# A helical minibinder against a Myxococcota endonuclease domain

Target sequence: MEEAARRPFTVDEVYRMLEVGILHEDEHVELLDGELVVVSPQGPTHSSLAVVIRRLLERAYGEGFHVRDHSPFLVSQRSLPEPDVSVIRGEPQAYLAEHPTAGDAVLVVEVAITSRPLDRRKARFYAEAGVPMYWLVDVPRRQVEVRTRPQGGTYALTTIVDEDEALALPERGVKVPVAAVLGA

Starting binder sequence: SIAEELKRAAKKFEATGDEKYDEEMKELLEDLSDEEAIEQLRELVKNNDFSFDTKFEFYAIALYIIDR

Here is the predicted structure of the unmutated complex.
Amino acid sequence: MEEAARRPFTVDEVYRMLEVGILHEDEHVELLDGELVVVSPQGPTHSSLAVVIRRLLERAYGEGFHVRDHSPFLVSQRSLPEPDVSVIRGEPQAYLAEHPTAGDAVLVVEVAITSRPLDRRKARFYAEAGVPMYWLVDVPRRQVEVRTRPQGGTYALTTIVDEDEALALPERGVKVPVAAVLGA
Amino acid sequence: SIAEELKRAAKKFEATGDEKYDEEMKELLEDLSDEEAIEQLRELVKNNDFSFDTKFEFYAIALYIIDR
Repeated sequence: MEEAARRPFTVDEVYRMLEVGILHEDEHVELLDGELVVVSPQGPTHSSLAVVIRRLLERAYGEGFHVRDHSPFLVSQRSLPEPDVSVIRGEPQAYLAEHPTAGDAVLVVEVAITSRPLDRRKARFYAEAGVPMYWLVDVPRRQVEVRTRPQGGTYALTTIVDEDEALALPERGVKVPVAAVLGA
Repeated sequence: SIAEELKRAAKKFEATGDEKYDEEMKELLEDLSDEEAIEQLRELVKNNDFSFDTKFEFYAIALYIIDR
């Protein structure tokens, strides 16, 4: 059985579909390289850790940044992922008309309870946008994969930071213990 | 009714992948205003349990209607 190629969508088309109501806001979707991807409901561990991490990063970054959870980040007209946590330059009021995009984010975090292939796929979009640092919080392994040095659609450096260690932050001198990111 | 015919065409599209049912859906919606055609598609999605692949086609038809 031959598989037909799917029509890619743009960010503008997604918002037109929402506006006319064929795509409902309760259908939690991300747009990834023109493909609509359904986001499954998240369990209590994932939801709680996203809040824990948001609070940790808010305290660590302070003035000059704000930290978002489950909020869209504009990579391109074909990609509007929704990172679990993002550290964004400036005040939230600066983004009332437009989503944050390239240059606005210093750190993006994804929390992985079960699946890592999709999270690694999403890393490519953040690299494409030039986000300086990406964390994949690997809950089952109790470690964080840290990706840096974005070069187009890839990160040139990957480092594993274990539960007994601490995470460096872009543009800040303090470190965040991995144990705290995992909820300790 | 248009709703019943649309549902039948949509279910046949889901079962077969045959583009003739996609064209049938577009023909059923052709003489409706954009607003009425979108409402028919919304009701189709709301009242039935179509796969995401099939709903993907409904999204494409909605954009076709908006741009006509």

The target was a putative restriction endonuclease domain-containing protein from Myxococcota, possibly a single domain of it. The site combined a helix bearing Glu13, Arg16, Met17 and Val20, strand residues Val29, Leu36 and Val38, and loop residues including Arg6, Arg7, Phe9, Gly21, Ile22, Leu23 and Glu27. The 68-residue binder met it with helices 3 and 4.

All structures and binding outcomes here were computed, and none was measured in an experiment. Each variant was compared with the template, meaning the best design up to that point, initially the starting sequence. Substitutions always refer to the binder.

## Helix 4 against the target's helix and loops

L63W replaced a helix 4 leucine that lay against the target's Phe9, Glu13 and Met17. The result was a large predicted loss, and the substitution was discarded. No reliable bound arrangement emerged. Tryptophan is hydrophobic too, but its broad, rigid ring probably could not fit the space leucine had filled.

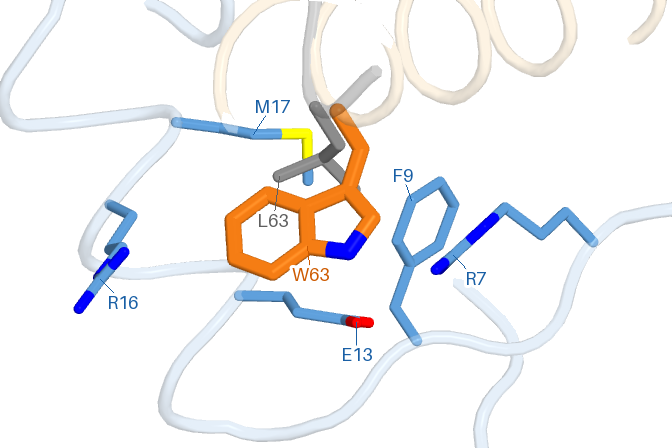
L63W is shown with the old side chain in gray, the new one in orange, and the target's Arg7, Phe9, Glu13, Arg16 and Met17 in blue. In every panel, a dashed line is a polar contact in that particular model; some don't hold up in repeat predictions, and the text doesn't count them.

F58K changed a helix 4 phenylalanine that only grazed the target's Ile22. Computed binding went down sharply, and the template stayed. The binder could not be placed with confidence. So light a contact hardly explained the loss; the ring may instead have supported the binder's own fold.

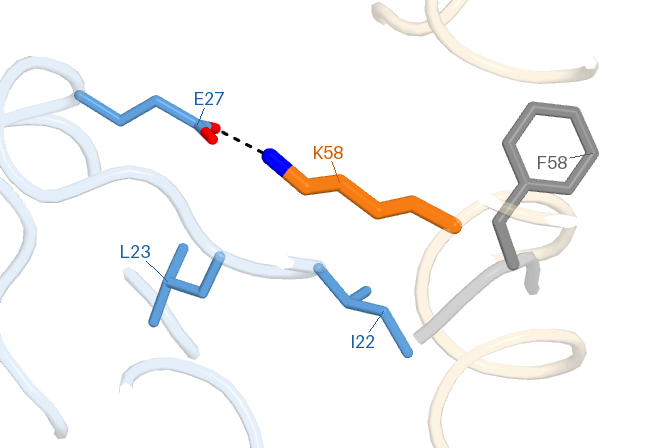
F58K is shown with the target's Ile22, Leu23 and Glu27.

R42K and L63Q were made together. Arg42, on helix 3, had rested on the target's Gly21 and Ile22, and Leu63 on Phe9, Glu13 and Met17. The predicted effect was strongly negative, so neither was kept. The complex became uncertain. Lysine preserved the charge, whereas glutamine brought a polar amide to a largely oily patch, making it a plausible but unproven culprit.

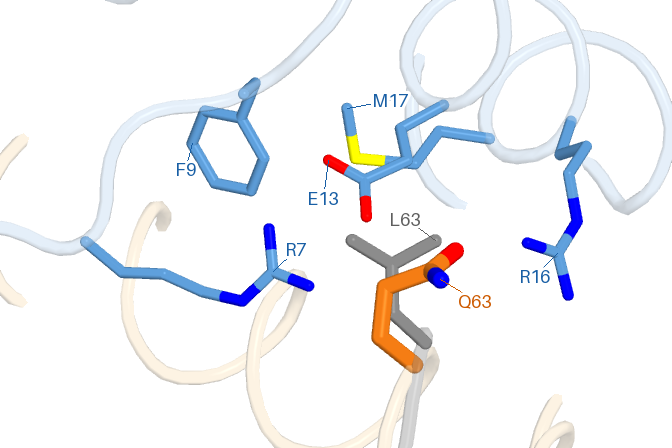
L63Q is shown with the target's Arg7, Phe9, Glu13, Arg16 and Met17, with the variant laid onto the template's pose.

F56E put an acid in place of a helix 4 ring that touched the target's Arg6 and Phe9. By the model, this variant was less likely to bind, and it was dropped. It had no dependable binding geometry. Glutamate might have paired with Arg6, but the cost of stripping water from a charge beside Phe9 may have mattered more.

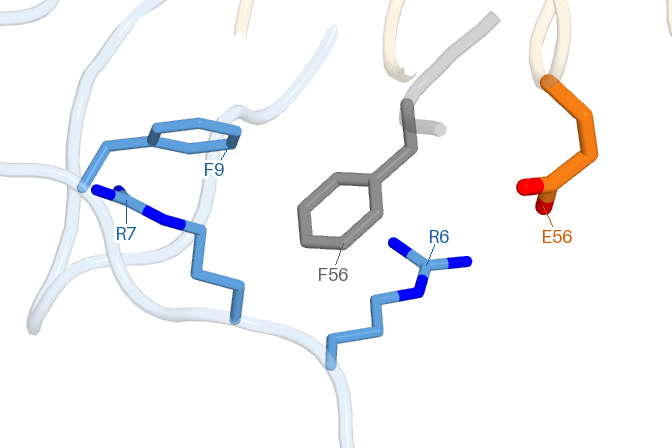
F56E is shown with the target's Arg6, Arg7 and Phe9, with the variant superposed on the template's pose.

## Helix 3 and the Gly21 loop

R42E reversed the charge of the arginine lying over the target's Gly21 and Ile22. Predicted binding was reduced, and arginine stayed. The glutamate still touched Gly21 and now met His24, but had left Ile22. Its shorter side chain probably covered this nonpolar part of the loop less well.

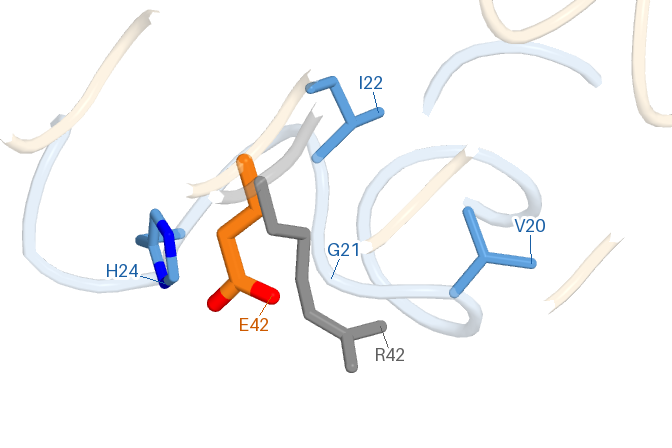
R42E is shown with the target's Val20, Gly21, Ile22 and His24.

R42Y changed the same arginine, while I66V shortened a helix 4 residue resting on the target's Val20. The pair brought a large predicted loss and was set aside. The model settled on no clear complex. A stiff ring might have fitted the loop poorly, or valine might have fallen short of Val20; the effects could not be separated.

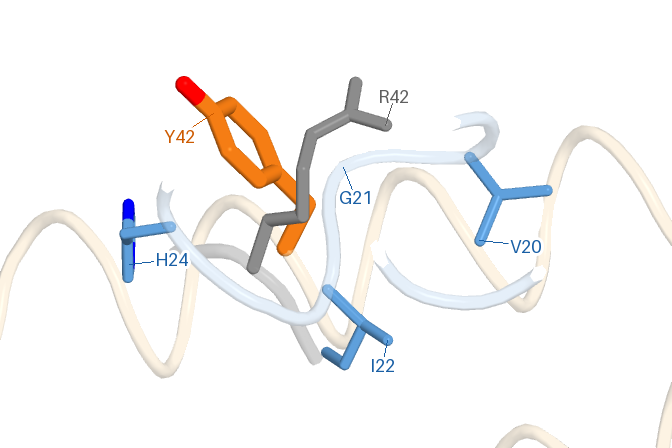
R42Y is shown with the target's Val20, Gly21, Ile22 and His24.

## Helix 4 along Arg6, Arg7 and Phe9

A60M enlarged a helix 4 alanine that just brushed the target's Arg7 and Phe9. Computed binding went down, so alanine remained. Methionine made fuller contact with both residues, but the binder's Tyr59 lost its contact with Phe9. The added bulk seemed to have gained local packing at a neighbor's expense.

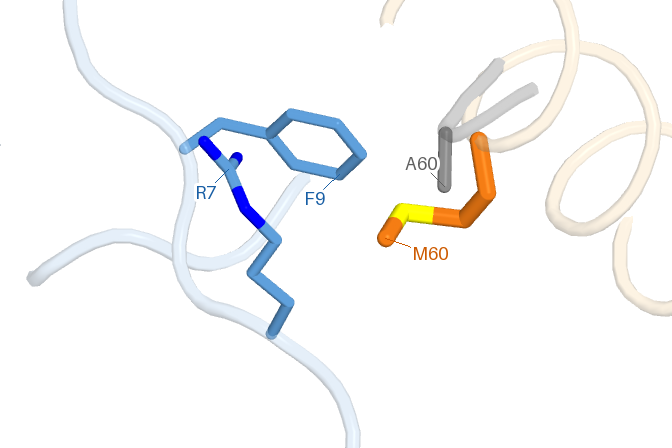
A60M is shown with the target's Arg7 and Phe9.

D53R replaced a helix 4 aspartate that formed a salt bridge with the target's Arg6. Predicted binding was essentially unchanged, and the template was retained. The new arginine lay against Arg6 despite their like charges. The salt bridge had probably contributed little, as is common where water screens the charges.

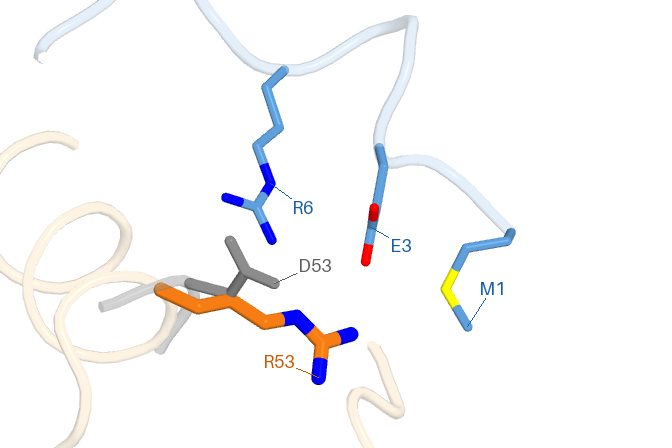
D53R is shown with the target's Met1, Glu3 and Arg6.

## The middle of helix 4 and its flanks

L63F placed another aromatic residue where leucine met the target's Phe9, Glu13 and Met17. The variant was far less likely to bind, by the model, and was rejected. Its placement was unreliable. Taken with the tryptophan and glutamine variants, this suggested that the position needed leucine's shape as well as its hydrophobicity.

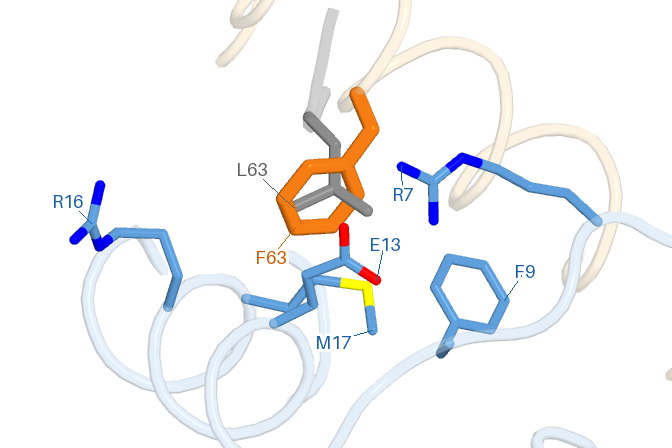
L63F is shown with the target's Arg7, Phe9, Glu13, Arg16 and Met17.

F56W and Y59E altered two helix 4 rings. Phe56 had touched the target's Arg6 and Phe9, while Tyr59 had nestled among Phe9, Met17, Ile22, Leu23 and Leu36. Computed binding fell steeply, and both rings were restored. No trustworthy complex was found. A charge in Tyr59's hydrophobic pocket was the likelier cause, although the tryptophan could have contributed.

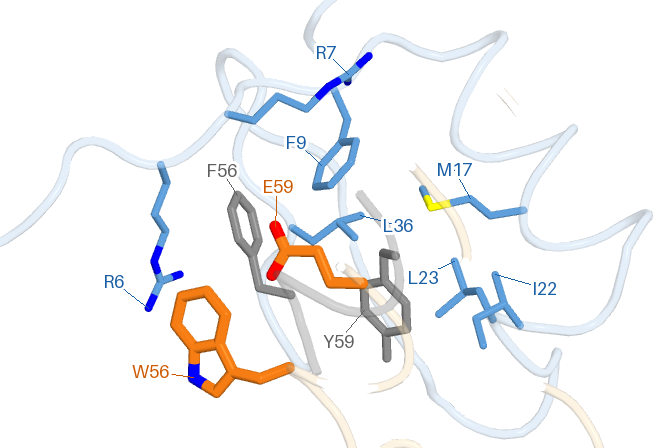
Y59E and F56W are shown with the target's Arg6, Arg7, Phe9, Met17, Ile22, Leu23 and Leu36, with the variant laid onto the template's pose.

K55E and A60S changed lightly engaged helix 4 residues: Lys55 skimmed the target's Glu27, and Ala60 its Arg7 and Phe9. The predicted effect was negative, and neither was carried forward. The binding arrangement was unresolved. Glutamate may have repelled Glu27, and serine favors a helix less than alanine does, so either could have been responsible.

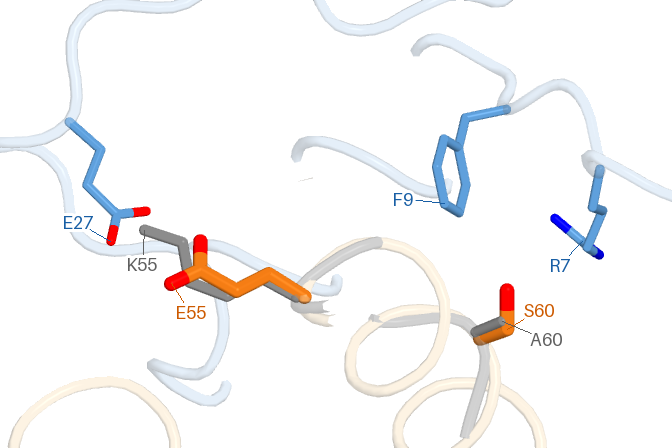
A60S and K55E are shown with the target's Arg7, Phe9 and Glu27.

Y59D removed the ring from the target's pocket around Met17 and Leu23, and the accompanying I66V trimmed the side chain on Val20. This combination gave a predicted loss and was discarded. The model could not position it reliably. Aspartate, short and charged, probably filled the pocket poorly, though valine's share remained unknown.

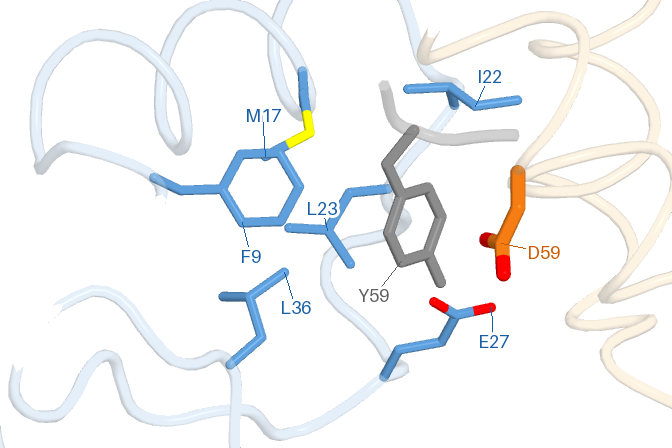
Y59D is shown with the target's Phe9, Met17, Ile22, Leu23, Glu27 and Leu36, with the variant superposed on the template's pose.

F56D exchanged the ring on the target's Arg6 and Phe9 for a short acid. Predicted binding was reduced, leaving the template in place. Again there was no well-defined complex. Agreement with F56E suggested that a negative charge was unwelcome here, even near arginines.

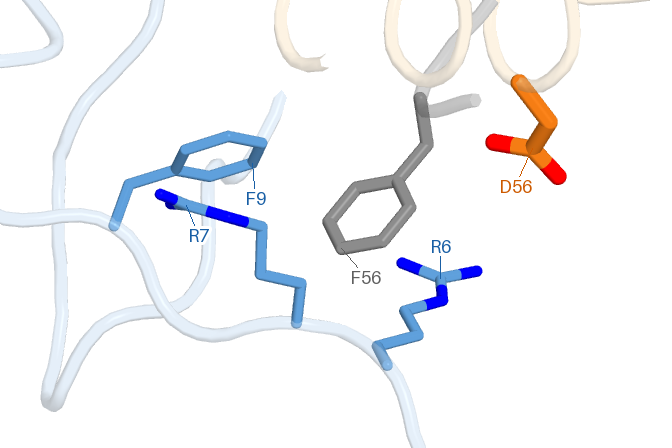
F56D is shown with the target's Arg6, Arg7 and Phe9, with the variant laid onto the template's pose.

F58R replaced the phenylalanine that lightly touched the target's Ile22. A large predicted loss followed, and phenylalanine stayed. As with lysine, the binder's position was uncertain. The contacts explained neither result, but both were consistent with a structural need for a hydrophobic side chain.

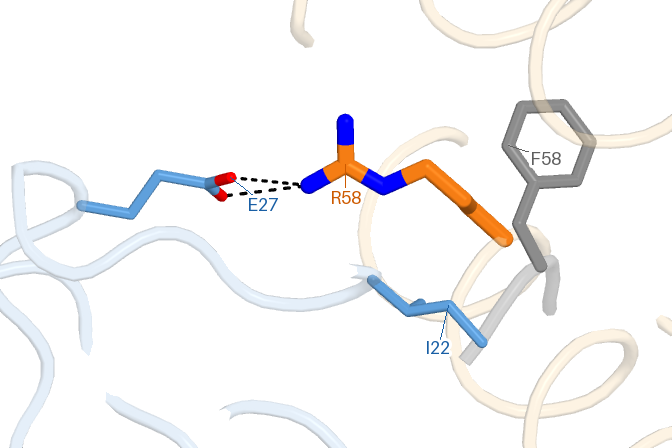
F58R is shown with the target's Ile22 and Glu27.

## The Val20 and Phe9 sides of the site

D22S and I66M were introduced together. Asp22, on binder helix 2, had no persistent contact with the target, while Ile66 rested on the target's Val20. Computed binding went up, and this variant became the template. Ser22 likewise made no steady contact, Met66 stayed on Val20, and the binder's Val45 gained a contact with the target's Ile22. Flexible methionine may have let the helices settle closer, but an indirect effect of serine could not be excluded.

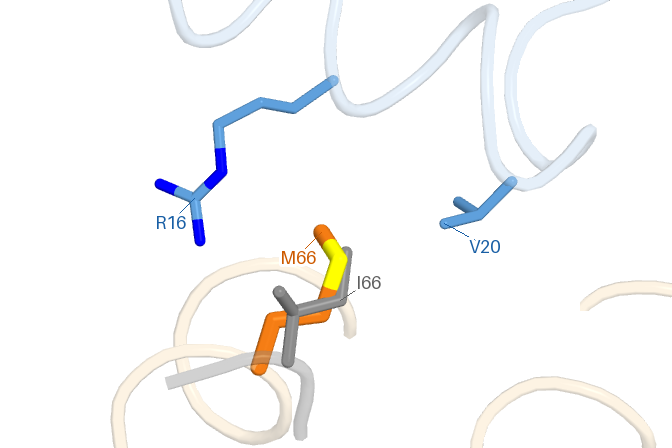
I66M is shown with the target's Arg16 and Val20.

F56N was made in this new template, where Phe56 lay against the target's Arg6, Phe9 and Leu36. It gave a predicted gain and was carried forward. Asparagine only brushed Phe9 and Leu36, and the binder's Tyr59 lost a hydrogen bond to the target's Glu27, so the contacts did not explain the gain. A small, neutral amide may have eased crowding without the charge of the acids, although those had been tried in a different template.

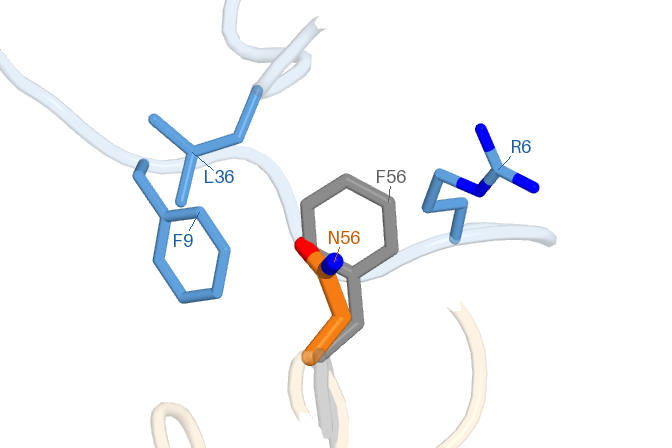
F56N is shown with the target's Arg6, Phe9 and Leu36.

## The whole interface

The best design carried D22S, I66M and F56N. Its predicted binding was greatly improved over the start, and its interface was modelled with confidence.

Final binder sequence: SIAEELKRAAKKFEATGDEKYSEEMKELLEDLSDEEAIEQLRELVKNNDFSFDTKNEFYAIALYIMDR

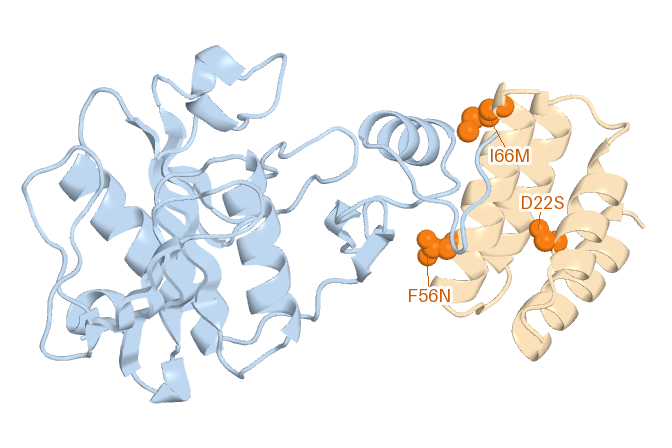
The final complex is shown with the target in pale blue, the binder in pale orange, and side chains differing from the start as orange spheres.

## What the target wanted from a binder

The predictions favored a hydrophobic center on helix 4, with Tyr59 among the target's Phe9, Met17, Ile22, Leu23 and Leu36, and Leu63 against Phe9, Glu13 and Met17. Around it, the binder's Phe52 covered the target's strand residues, Ile38 and Met66 covered Val20, and Val45 and Ala62 met Ile22. Phenylalanine was preferred at 58, perhaps for the fold, and small alanine at 60.

At the edges, the model favored neutral asparagine at 56 and arginine at 42, which ended up hydrogen-bonded to the backbone of the target's Val20. The binder's Lys55 and Asp67 formed salt bridges with the target's Glu27 and Arg16, respectively, though neither was tested alone. Position 53 tolerated a charge reversal.

The predictions argued against aromatic rings at 63, positive charges at 58, added bulk at 60, and acids at 42 or 56. Acids at 59 or 55, glutamine at 63 and valine at 66 also appeared unfavorable, but only on the evidence of paired substitutions.